Mutations in a minibinder against an Apea-like HEPN domain protein

The starting design was a 64-residue helical minibinder set against an Apea-like HEPN domain-containing protein from Microbacteriaceae. All structures and changes in binding were computed, and none was measured.

Target sequence: MSINLRPLPQIVAGIIAKPGYSEADFLFVATVLDRLGEEWVNVPKILTKEKFLEVRRAIAAVDVPDDFQITNVSTFAARTEAIADLLPAKVWDKLGLDKASWTTSLKRYRNLVAHSDAQKAAHREFMTGNGLPALRDATIVVVTLLMAQHMGVTDDALVFAAERQRYSWIQKYTNGTLTFTTKGLGAES

Starting binder sequence: MREEKKEFILRLAPDVAEKFKDKFSEHTLETIKESIQSIDFDDDDDDIDILIKVYRVFARIAQQ

The predicted pose of the binder on its target:
Amino acid sequence: MSINLRPLPQIVAGIIAKPGYSEADFLFVATVLDRLGEEWVNVPKILTKEKFLEVRRAIAAVDVPDDFQITNVSTFAARTEAIADLLPAKVWDKLGLDKASWTTSLKRYRNLVAHSDAQKAAHREFMTGNGLPALRDATIVVVTLLMAQHMGVTDDALVFAAERQRYSWIQKYTNGTLTFTTKGLGAES
Amino acid sequence: MREEKKEFILRLAPDVAEKFKDKFSEHTLETIKESIQSIDFDDDDDDIDILIKVYRVFARIAQQ
């Protein structure tokens, strides 16, 4: 596990000190979380070693540019799920944040913001309303608690911090449970 | 209150040093504790704000 995470703490501190409601703040904090997942958890790669070699041999049989390369890595979703599991269940309870719903929302809306899919009408309300700021703020709190745990803050102290945090937006939406999957967001199926 | 936040920080510093007692010299661990305990914070900082400030100090020293 690497201790050197510069500039990730500075990014989080900057957003806390001068928060925006922009897609950029959300992407930055989601990126911080992804980097923590890469550094702090060991998640299986998508392919086994044998299958990855098989894929590499198949690609080698195709005429591709010399600088084309593939890597066998874990997914953002798998890393996010694994890193979320590092925090005690009581922390999630005190945040009023359903871990599975938060993980699903992160994957969905990180992809939407990163790929400019926000133009779809079903997602515009989330992107321009209170959903994205709420997801950003929840992610800031989760990332900060993960960093605190990494440096040795006890589980009891994490629980007390989660209970006393001023980001009460989570509780404003659903009796202490954050929900990012409104009917409007799921209408595209 | 400012006094509660100081107590929170004072409690955190030994826990941080204990976690990394086998990773750093005694001098470095003392520097980490002293630096965490001297953190300047605003009256309106909540515990999340304080934790990120503490972690920034820890990370800076731990990377030396």

The binder's third helix laid I48, L51, I52 and Y55 along a largely nonpolar target surface that included P9, A13, T144 and A148. Its first helix brought V16 and F20 against target M151, while binder E4, D46, D47 and D49 paired with target R164 or R166. Each candidate was compared with its parent, the best design up to that point.

The first candidate combined D15L, I52M and Q63N. Binder D15 had grazed target G152 and T154, I52 had rested on P9, V12, A13 and I16, and Q63 had touched N4 and hydrogen-bonded to R6. Predicted affinity decreased sharply. No reliable pose emerged, and the loss could not be assigned to any one mutation.

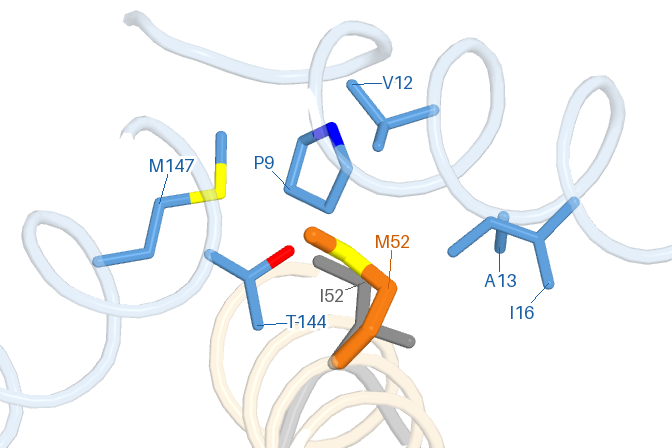
I52M near target P9, V12, A13 and I16, with the old side chain gray, the new one orange and target residues blue. Here and below, any dashes link polar atoms that lie close in one sampled model; only those that persist from model to model count as bonds in the text.

D49Y replaced an aspartate in the third helix that formed a salt bridge with target R166. The candidate was predicted to bind far more weakly and had no dependable pose. Tyrosine is neutral and bulky, so lost charge pairing or crowding could have been responsible.

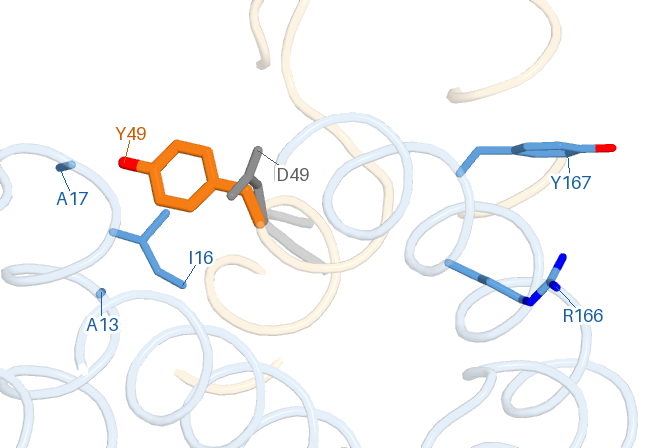
D49Y with target I16, R166 and Y167.

R56I and A59F were made together in the third helix, where R56 had lain against target P9 and A13, and A59 had only brushed P9. Predicted affinity increased, and this candidate became the parent. I56 stayed on P9, while F59 spread across target N4, L5, R6 and P9. The ring probably covered surface that alanine could not reach, although neither mutation was tested alone.

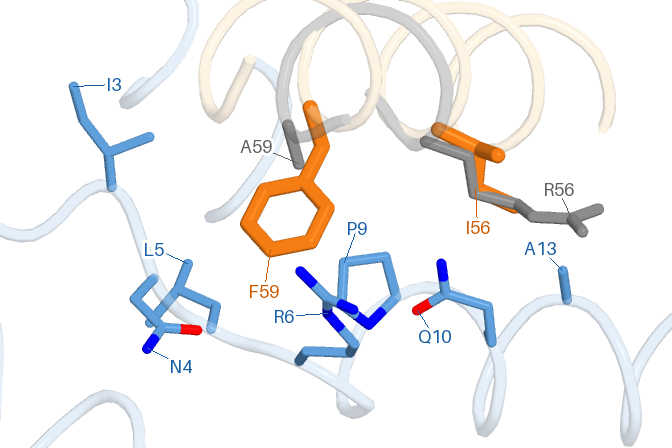
R56I and A59F with target N4, L5, R6, P9 and A13.

E4S, R11Y and F20V altered the first helix. Binder E4 had paired with target R164, R11 had no stable contact, and F20 had leaned on M151. The result was a large predicted loss. The complex could not be modelled with confidence, perhaps because a salt bridge and an aromatic contact were removed at once.

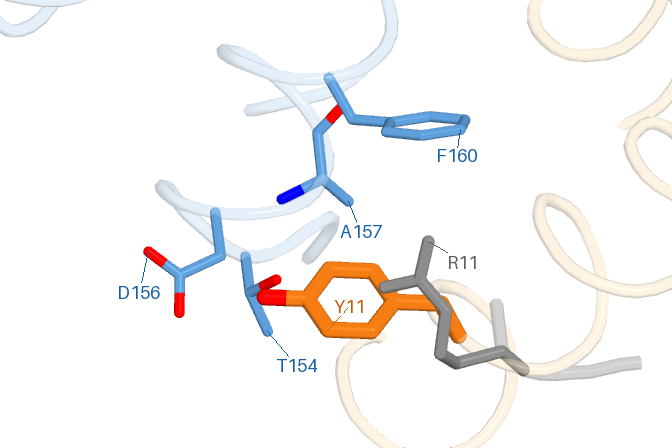
R11Y laid onto the parent's pose near target T154, A157 and F160.

F20S and I48V shortened two binder side chains, F20 against target M151 and I48 among V141, T144, L145 and Q165. This candidate was predicted to bind more weakly. S20 merely grazed target M1, V48 no longer reached L145, and binder Y55 lost a hydrogen bond to target H150. A few contacts formed elsewhere but apparently did not make up for the reduced nonpolar packing.

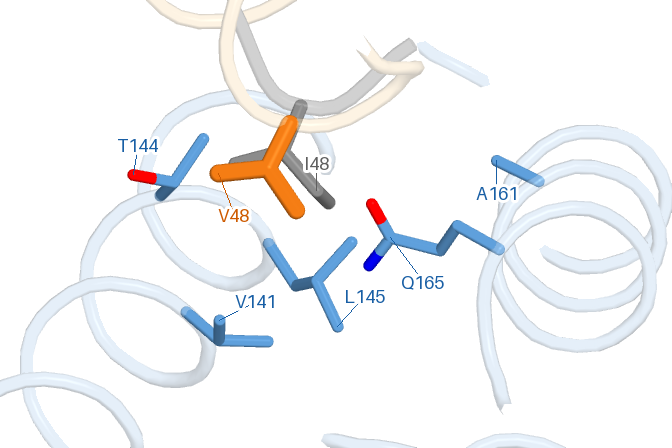
I48V with target V141, T144, L145 and Q165.

I52M was then made alone, at the binder position that rested on target P9, V12, A13 and I16. It was expected to help and was carried forward. M52 gave up P9, kept the other contacts and reached T144 and M147, while binder F24 and A62 settled against target I3. The longer, flexible side chain probably fitted better between the two target helices. Its presence in the first candidate had therefore been a poor guide to its own effect.

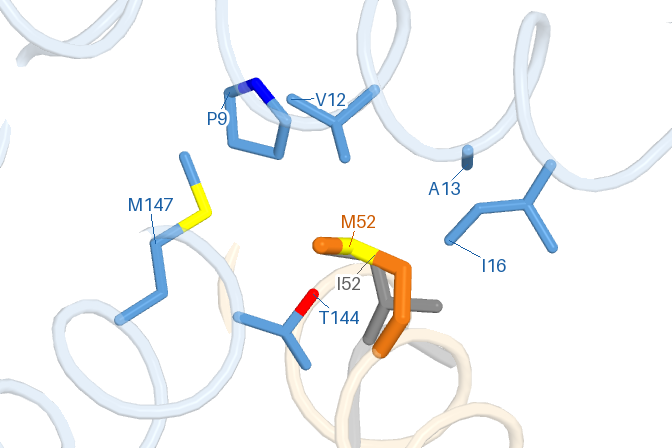
I52M with target V12, A13, I16, T144 and M147.

V16A and L51K changed binder residues that contacted target M151 and A148, respectively. Together they were expected to hurt badly. No credible pose was found. Alanine may have left a gap, and lysine would have brought a charge onto a nonpolar patch.

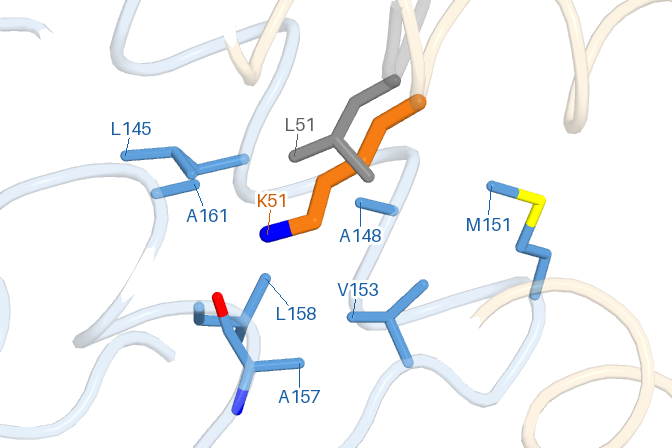
L51K laid onto the parent's pose near target L145, A148 and A161.

S38K changed a serine in the second helix that had no lasting contact with the target. Predicted affinity was essentially unchanged, and the parent was kept. K38 also stayed clear of the target, which probably explained the lack of effect.

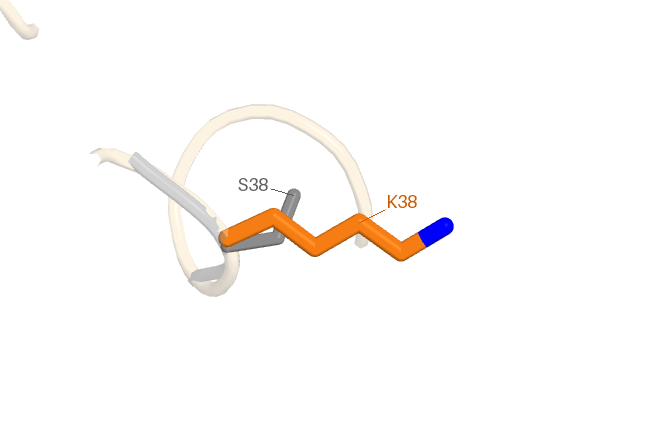
S38K, with no target residue close enough to be drawn.

The next candidate carried F20D, D46V and Y55M. Binder F20 had touched target I3 and M151, the loop residue D46 had touched Q165, and Y55 had covered P9, M147 and M151. Predicted binding was much weaker, with no trustworthy pose. Losing both rings around M151 and placing a charge nearby was a plausible cause, but D46V could also have contributed.

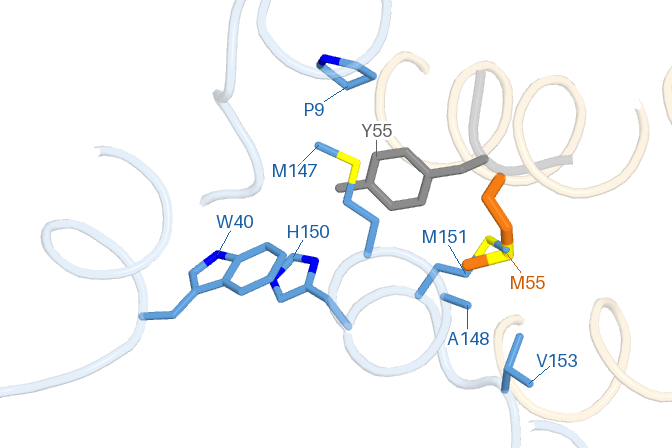
Y55M laid onto the parent's pose near target P9, M147, H150 and M151.

V16M lengthened a first-helix side chain that sat against target M151. A large loss was predicted. M16 still touched M151, and binder F24 came away from target I3. These small changes did not explain the size of the effect, though the site may have had little room for a longer residue.

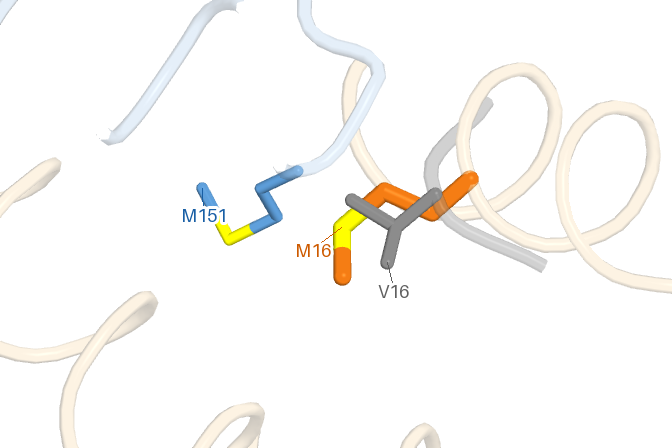
V16M beside target M151.

D15R, F20L and K23V were combined in the first helix. D15 had contacted target T154, F20 had contacted I3 and M151, and K23 had skimmed M1. The candidate scored far below the parent in predicted binding and could not be placed reliably. Leucine may have covered too little surface, but its effect was not separable from the others.

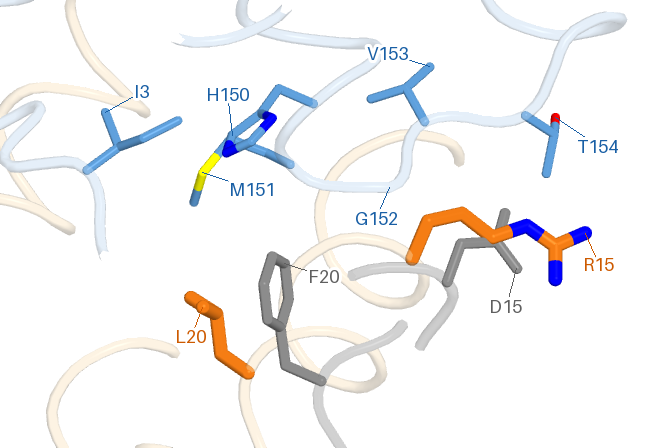
F20L and D15R with target I3, M151 and T154.

D15L, F20W and D47N followed, at binder positions where D15 had touched target T154, F20 had touched I3 and M151, and D47 had touched A161. This candidate was predicted to bind more tightly and became the parent. L15 remained on T154. W20 lay against target M1 and H150 and hydrogen-bonded to the backbone of M151, while N47 added a contact with F160 and binder L51 reached target A161. The indole NH, which phenylalanine lacks, may have helped, as may the removal of two charges beside uncharged surface.

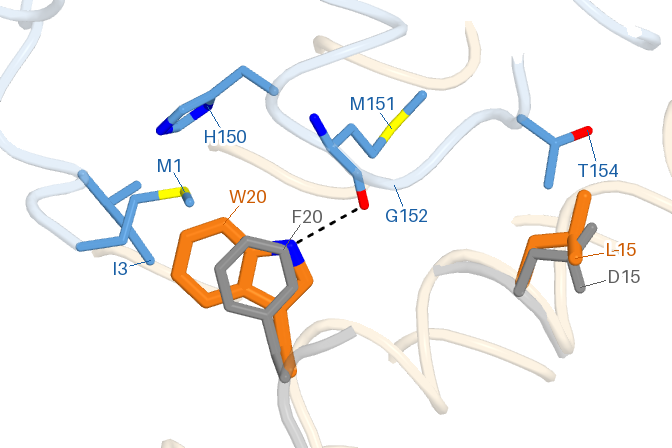
F20W and D15L with target M1, H150, M151 and T154.

F59W and Q63D altered the end of the third helix, where F59 had covered target I3, L5, R6, P9 and Q10, and Q63 had lightly touched I3 and R6. The two designs were about level in predicted affinity, so the parent stayed. W59 lost I3 and L5, while D63 formed a salt bridge with R6. The changes may have offset each other, or both may have mattered little.

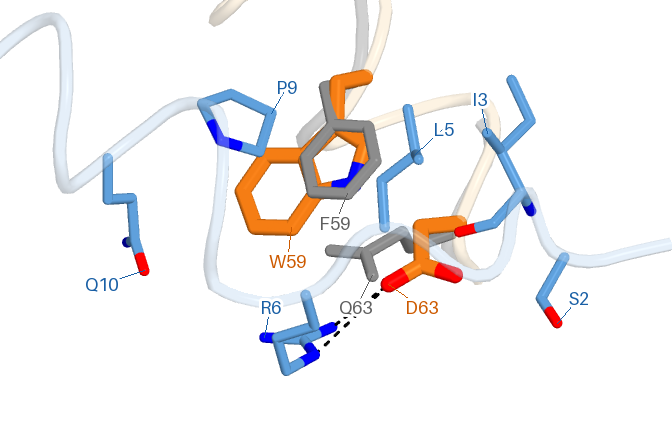
F59W and Q63D with target I3, L5, R6, P9 and Q10.

I48N and F59L acted on opposite ends of the third helix. I48 had nestled among target V141, T144, L145 and Q165, and F59 had covered the target's N-terminal stretch. Predicted affinity fell steeply, and the pose became uncertain. A polar amide in a largely nonpolar pocket and the loss of the ring were both plausible causes.

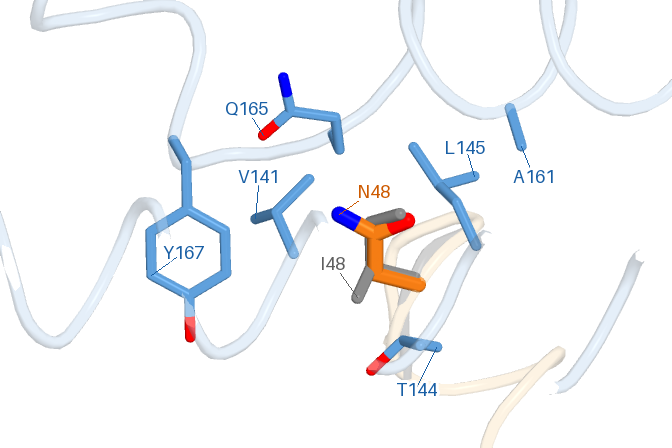
I48N laid onto the parent's pose near target V141, T144, L145 and Q165.

K23R and I48K changed a binder lysine that grazed target M1 and the isoleucine in the pocket by V141 and L145. The pair was predicted to weaken binding greatly and gave no convincing pose. Since K23R was conservative and peripheral, a charge in the pocket was the likelier cause.

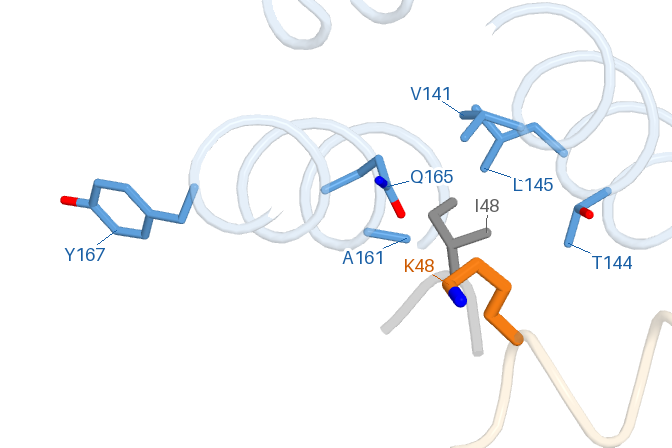
I48K with target V141, T144, L145 and Q165.

The best design carried D15L, F20W, D47N, I52M, R56I and A59F. It had a confidently modelled interface and was predicted to bind far more tightly than the starting design.

Final binder sequence: MREEKKEFILRLAPLVAEKWKDKFSEHTLETIKESIQSIDFDDDDDNIDILMKVYIVFFRIAQQ

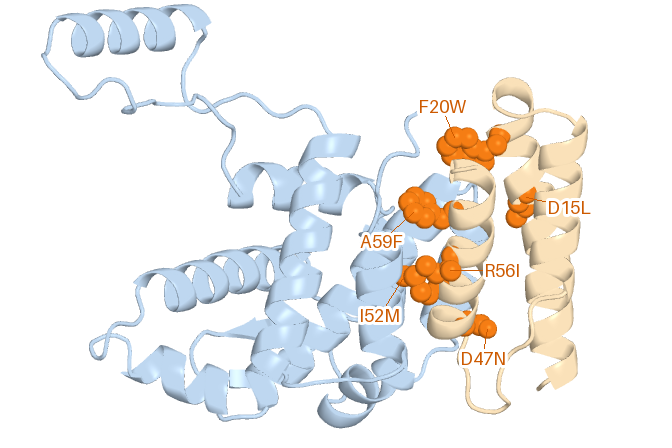
The final complex, with the target pale blue, the binder pale orange and side chains that differ from the start as orange spheres.

Overall, the predictions favored a nonpolar third helix, with isoleucine at binder position 48 against target V141 and L145, leucine at 51 on A148, methionine at 52 reaching T144 and M147, and isoleucine at 56 on P9. They also favored aromatic residues at binder positions 20 and 55 around target H150 and M151, another at 59 by R6 and P9, a compact valine at 16, and an aspartate at 49 facing target R166. Single mutations supported only the choices at 16, 49 and 52, and the rest were inferred from combinations. The changes to avoid, according to these predictions, were methionine at 16, tyrosine at 49, smaller or non-aromatic residues at 20 and 55, and polar or charged residues at 48 and 51.